# Substitutions in a nanobody against a bacterial pleckstrin homology domain

Our target was a bacterial pleckstrin homology domain-containing protein from Bacillales, possibly a single domain of it. The site lay mainly across its strands and an adjoining loop, mixing aromatic side chains with charged and polar ones.

Target sequence: MKWIAEMPYYKVGREIIGNEQITVIDERFIHLYADKITTRYHEFLIRELFDISYRHLGSTEGFLYLHTKHGIFSFSIKTDPTGFIKVVRAAINKKHEQH

Starting nanobody: QVQLVESGGGLVQAGGSLRLSCTASGRVFSIEFMAWFRQAPGKEREFLATVSAADDRTYYMDSVKGRFTISRDKGKNTVYLQMDSLKPEDTAVYYCTAVIFYGTPHQYWGQGTQVTVSS

The two are predicted to dock like this:
């Protein structure tokens, strides 16, 4: 299955290697398909999404928010999400134009 | 460190109205969003409505759109849910939630307030 758009995000984790706890950066992706959006651990139907938004922290750093019927999900990002947000909002609006 | 306290629940007849409020207190630095969820017995918690603190954009679940109105008072860190045309199916515990930014976004939940709609 081919995705329409991709947005990289990351997760900061901790692992025990030997006797020490270290910080691990795990790079992940949000993928937009025609009828759904997927993350590492979640899949949302587009009809279950109400909005996508972004809190800017630095030049390209920030948090991306998915507003869904199941809750608000946040994702740490390091790249400009403007294009991704635009495409996702268009997909949401298209699905929500049905009577 | 942050507490959300809901109020305004109670017993109401079908067709009636209630106004819920939820106040965030404690270390409330920057609210990103406030929202309402509900949970009926034996069912999963469901989203109802949210409001963005930045621009007051609102979003509603279709089942409550037109009957419920979310709003906030910026000066009091308070969100409201005006519930009109209540139905017995609206009987549930109503939970307030907020996403508050403090270095990273953190989500907090209230303890809930019971709403019972009699036929």
């Amino acid at each position: 299955m081919k995705w329409i758009a991709e947005m990289p995000y990351y997760k900061v984790g901790r692992e025990i290697i030997g006797n020490e706890q270290i910080t691990v950066i795990d790079e992940r992706f949000i993928h937009l398909y025609a009828d759904k959006i997927t993350t590492r651990y979640h899949e949302f139907l587009i009809r279950e999404l109400f909005d996508i938004s972004y809190r800017h922290l630095g030049s390209t750093e920030g948090f991306l928010y998915l507003h869904t019927k199941h809750g608000i999900f946040s994702f740490s990002i390091k790249t400009d999400p403007t294009g991704f947000i635009k495409v996702v909002r268009a997909a949401i609006n298209k699905k929500h134009e049905q009577h | 460190q942050v507490q959300l306290v809901e109020s305004g629940g109670g017993l109401v007849q079908a067709g009636g109205s209630l106004r819920l409020s939820c106040t965030a207190s404690g270390r409330v630095f920057s609210i990103e969003f406030m929202a309402w969820f509900r949970q009926a017995p034996g069912k999963e918690r469901e989203f109802l409505a949210t409001v963005s603190a930045a621009d007051d954009r609102t979003y509603y679940m279709d089942s409550v759109k037109g009957r419920f109105t979310i709003s906030r008072d910026k000066g009091k860190n308070t969100v409201y849910l005006q519930m009109d045309s209540l139905k017995p199916e609206d009987t549930a515990v109503y939970y307030c939630t907020a996403v508050i930014f403090y270095g990273t976004p953190h989500q907090y939940w209230g303890q809930g307030t019971q709403v019972t709609v009699s036929s």

Numbering runs sequentially along each chain, without an antibody scheme. Every structure and outcome here came from computation rather than experiment. Each candidate made one substitution in the template, meaning the best design so far, and was compared with it.

## F33Y

We began in CDR1 with F33Y, and predicted binding stayed about the same. Phenylalanine had rested against the target's Y65, H67 and I72. Tyrosine gave up I72 but hydrogen-bonded to target S53, perhaps an even trade. The template kept F33.

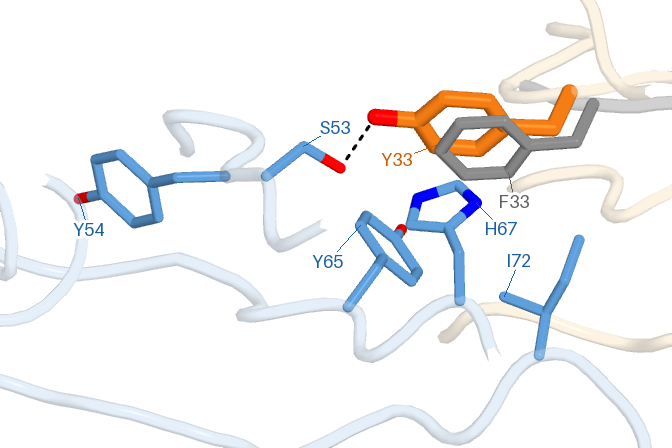
F33Y near target S53, Y65, H67 and I72, with the old side chain gray, the new one orange and target residues blue. Only one of the repeated predictions is pictured each time, with dashes for its possible hydrogen bonds; the discussion ignores those that don't recur across predictions.

## E32L

With E32L, also in CDR1, computed binding went down. Glutamate had formed a salt bridge with target R55 and a hydrogen bond to target Y65. Leucine's side chain can make neither, but it could not be placed reliably, so that explanation remained tentative. E32 stayed.

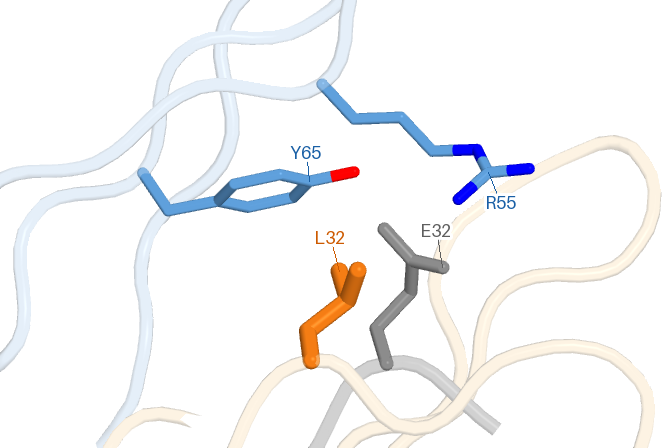
E32L beside the target's R55 and Y65.

## Y59W

In CDR2, Y59W made predicted binding stronger and entered the template. Tyrosine had lain against target F50 and D51, hydrogen-bonding to the latter. Tryptophan lost that bond but kept both neighbours and reached target H67. Its broader ring plausibly covered this patch better.

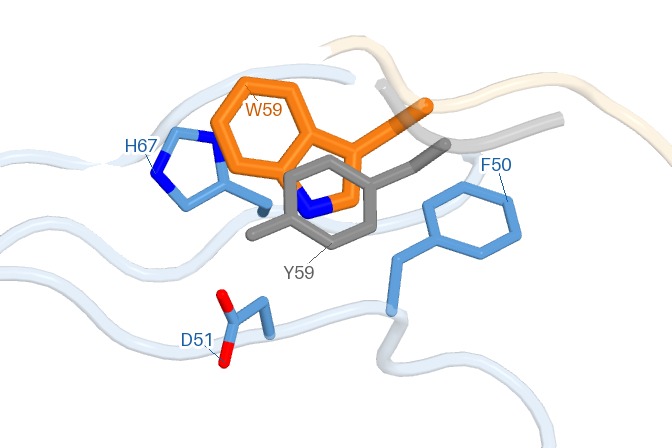
Y59W with target F50, D51 and H67.

## E32Q

The E32Q candidate was inferior by the score and was set aside. Glutamine still touched target R55 and hydrogen-bonded to it, but the salt bridge and the bond to target Y65 were gone. Because glutamine is nearly glutamate's shape, this suggested that the negative charge mattered.

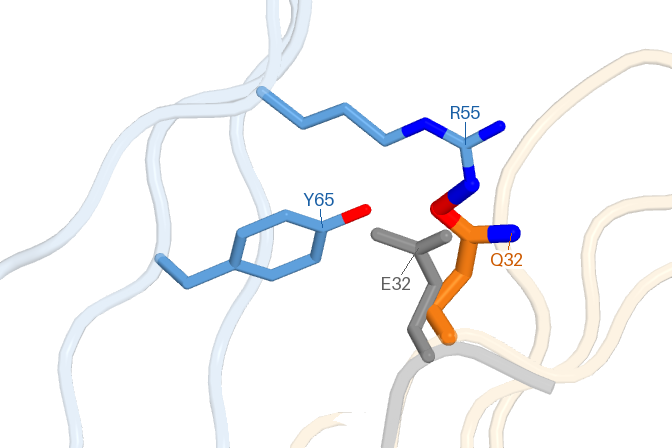
E32Q next to target R55 and Y65.

## F33I

The modelled interface deteriorated with F33I, so F33 remained. Isoleucine met the same target residues, Y65, H67 and I72, but contacts shifted elsewhere. Binder F37 lost target H70, binder W59 exchanged target D51 and H67 for H96, and binder S30 gained a hydrogen bond to target R55. Replacing a flat ring with a branched chain may have changed how the nanobody sat.

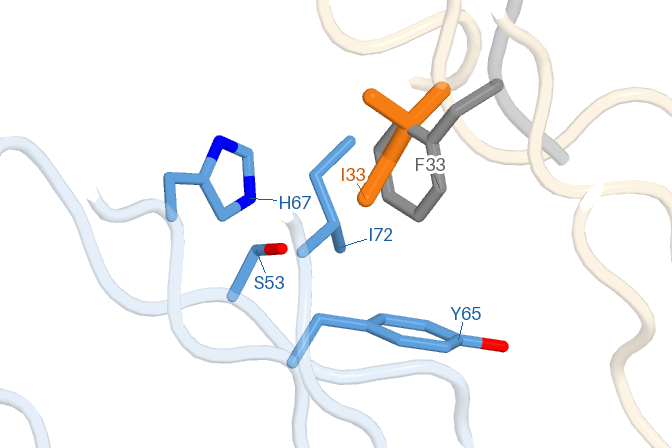
F33I among target S53, Y65, H67 and I72.

## P105V

Over in CDR3, P105V left computed binding essentially level and was not kept. Proline had contacted target F63, Y65 and S74. Valine reached only F63, which the binder's T104 no longer touched. The contacts did not explain why these losses cost so little.

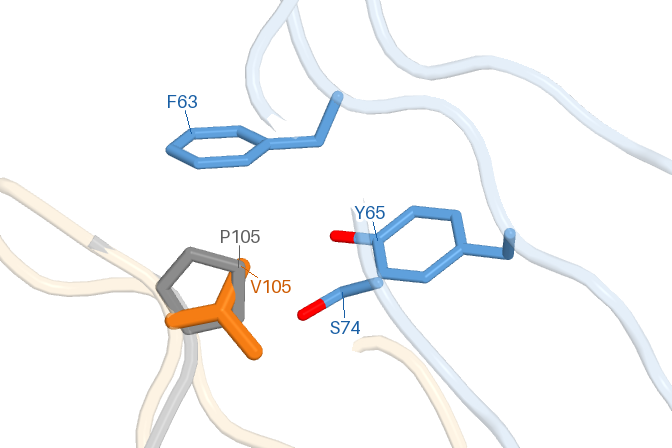
P105V with the target's F63, Y65 and S74.

## Q107H

Computed binding went up with Q107H, and this CDR3 substitution was carried forward. Glutamine had only grazed target I72, and histidine brushed both I72 and S74. Such faint contacts offered no clear reason for the gain.

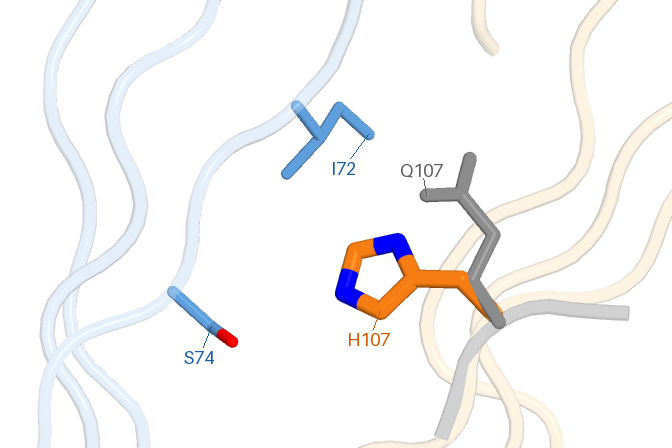
Q107H near target I72 and S74.

## V99I

V99I, in CDR3, made no real difference by the score. Valine had skimmed target Y65 and I72. The larger isoleucine settled against I72, while binder P105 lost target S74, so the effects may have cancelled. The template retained V99.

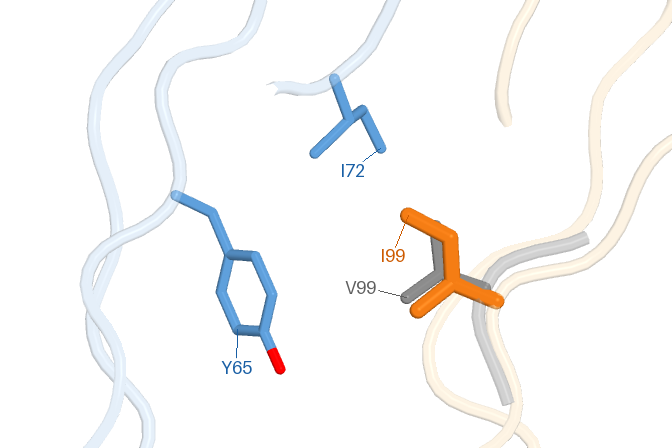
V99I alongside target Y65 and I72.

## R57W

Predicted binding was far weaker with R57W, which was discarded. This CDR2 arginine had made a salt bridge with target D51, although it sat near the target's similarly charged R89. Tryptophan instead leaned on target F50 and D51. Either the lost charge or the bulky ring, on a patch already occupied by binder W59, could have been responsible.

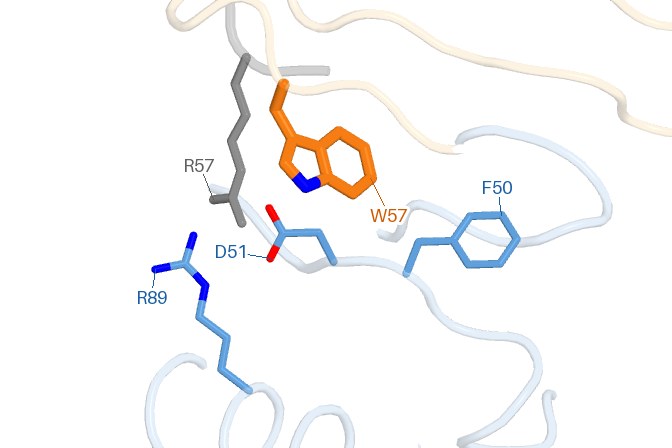
R57W with target F50, D51 and R89.

## F33L

F33L sent computed binding down sharply, and the template was unchanged. Like phenylalanine, leucine touched target Y65, H67 and I72, so the contacts alone did not explain the drop. Hydrophobicity was apparently insufficient, and a flat aromatic face may have fitted the target's rings better.

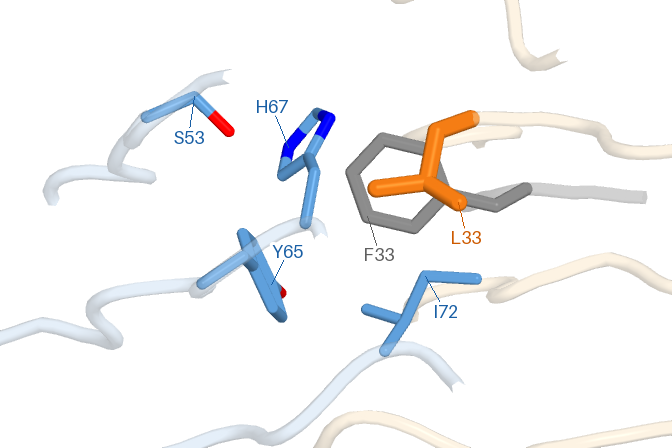
F33L amid target S53, Y65, H67 and I72.

## F101I

With F101I in CDR3, the modelled interface improved, giving us a new template. Phenylalanine had spread across target R55, L57 and F63, whereas isoleucine contacted only F63. The smaller side chain may have been easier to accommodate, though the contacts did not establish that.

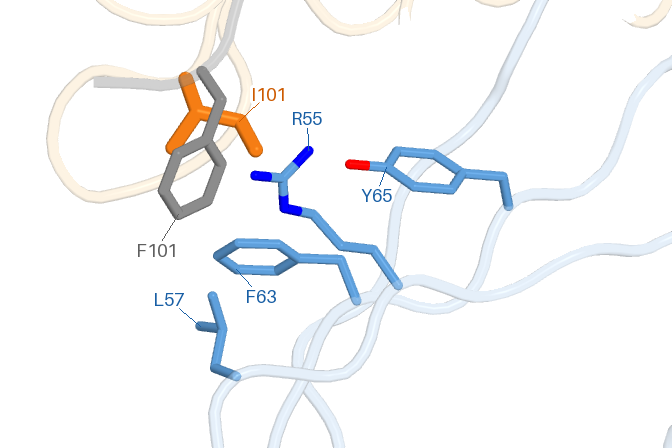
F101I beside target R55, L57, F63 and Y65.

## F33V

F33V proved inferior by the score and was dropped. Valine still reached target Y65, H67 and I72. Around it, target K69 passed from binder F47 to binder F37, binder W59 lost target D51 and H67, and binder T50 gained contact and a hydrogen bond with that histidine. Again, removing the ring seemed to unsettle its neighbours.

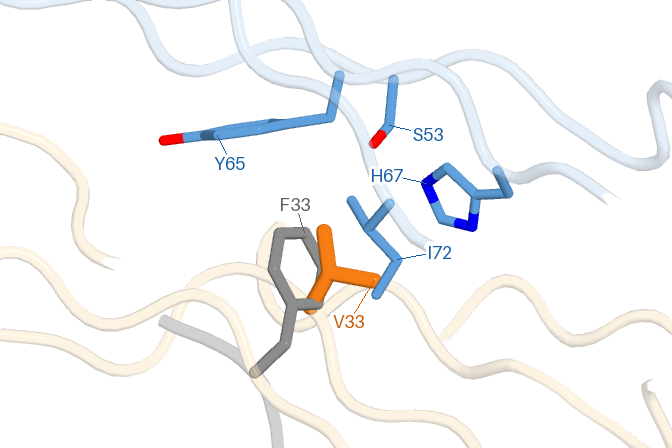
F33V with the target's S53, Y65, H67 and I72.

## T104E

Predicted binding held roughly steady with T104E in CDR3. Threonine had rested on target F63, while glutamate made only glancing contact with target F63 and S76. This position probably contributed little, and T104 stayed.

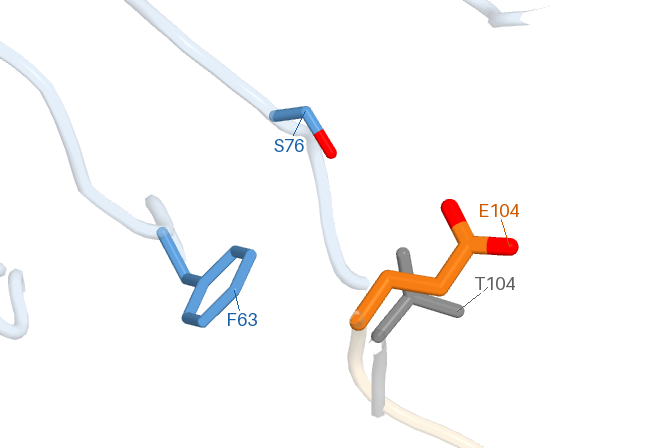
T104E near target F63 and S76.

## R57Q

The R57Q candidate was about equal to the template by the score and did not replace it. Glutamine turned the salt bridge with target D51 into a hydrogen bond and removed the positive charge near target R89. Less attraction may have been balanced by less repulsion.

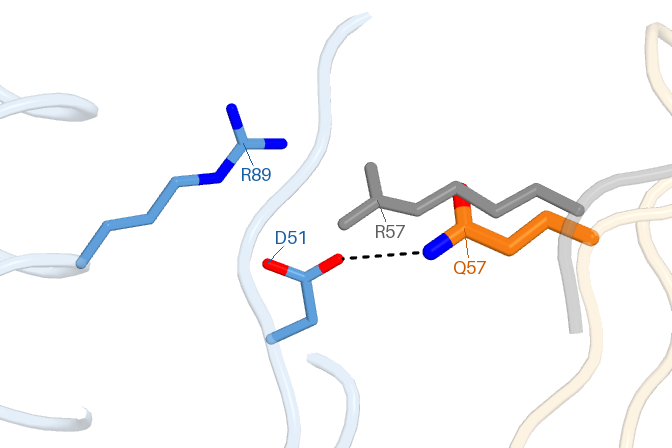
R57Q beside target D51 and R89.

## R57K

Computed binding hardly moved with R57K, so arginine stayed. Lysine reproduced both the salt bridge to target D51 and the proximity to target R89, consistent with one flexible positive side chain standing in for another.

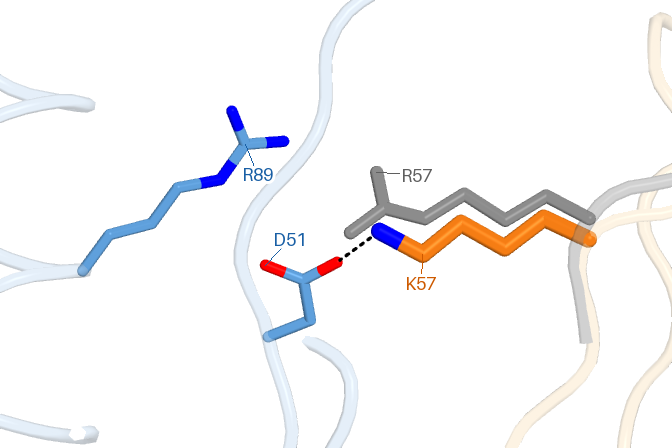
R57K with the target's D51 and R89.

## R57S

R57S left predicted binding much as it was, and was not adopted. Serine gave up the salt bridge to target D51 and made no lasting contact of its own. The bridge therefore seemed to offer little net benefit near target R89, making bulk the likelier cause of tryptophan's penalty.

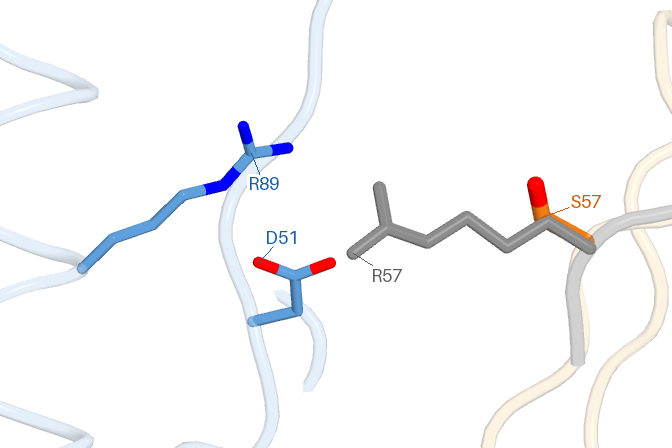
R57S shown with target D51 and R89.

## W59Y

The reversion W59Y made predicted binding weaker, and W59 was retained. This time tyrosine touched target F50, D51 and H67, just as tryptophan had, and added a hydrogen bond to D51. Merely reaching H67 thus could not explain tryptophan's advantage, which more likely came from its larger surface.

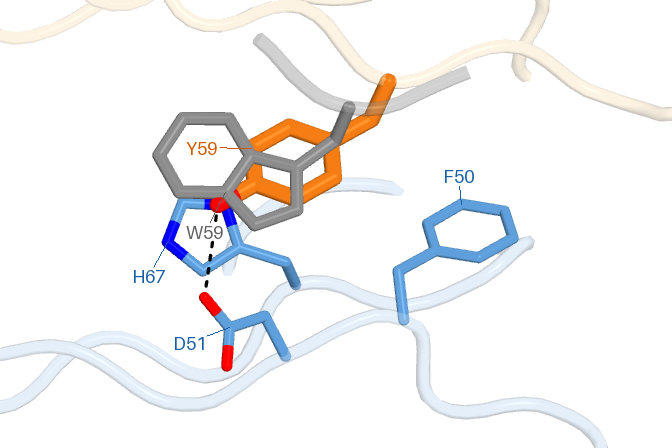
W59Y among target F50, D51 and H67.

## F33S

With F33S, the modelled interface deteriorated greatly, and the template kept phenylalanine. Serine held on to target I72 but lost Y65 and H67, while binder F37 and M61 lost target H70 and K69, respectively. New hydrogen bonds joined binder S30 to target R55 and binder W59 to the backbone of target F50, and binder V99 met target Y65. These apparently could not make up for the missing ring.

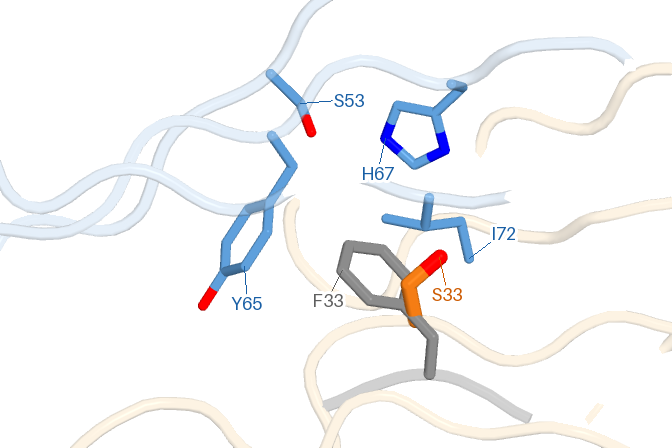
F33S near target S53, Y65, H67 and I72.

## The design with Y59W, F101I and Q107H

The best design overall carried these three substitutions. Its predicted binding was far stronger than that of the starting nanobody, and its interface was modelled with confidence.

Final sequence: QVQLVESGGGLVQAGGSLRLSCTASGRVFSIEFMAWFRQAPGKEREFLATVSAADDRTWYMDSVKGRFTISRDKGKNTVYLQMDSLKPEDTAVYYCTAVIIYGTPHHYWGQGTQVTVSS

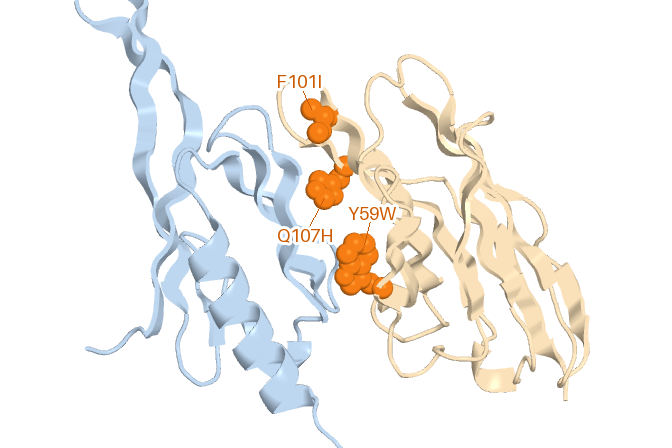
The whole final complex, with the target pale blue, the binder pale orange and the side chains from Y59W, F101I and Q107H as orange spheres.

## What this target wanted from a binder

So what should we take away? The predictions favored an aromatic ring at binder position 33, against target Y65 and H67, with phenylalanine and tyrosine about equal. They favored glutamate at 32, paired with target R55 and Y65, and tryptophan over tyrosine at 59, across target F50, D51 and H67. In CDR3 they preferred isoleucine at 101 and histidine at 107, for less clear reasons. The binder's framework residues F37, F47 and M61 also met the target's loop, but were never varied.

Binder positions 99, 104 and 105 tolerated the substitutions tried, and 57 accepted positive or neutral polar side chains. The choices to avoid, by these predictions, were aliphatic or small residues at 33, uncharged replacements at 32, and tryptophan at 57. Throughout, an added contact or hydrogen bond was no guarantee of stronger predicted binding.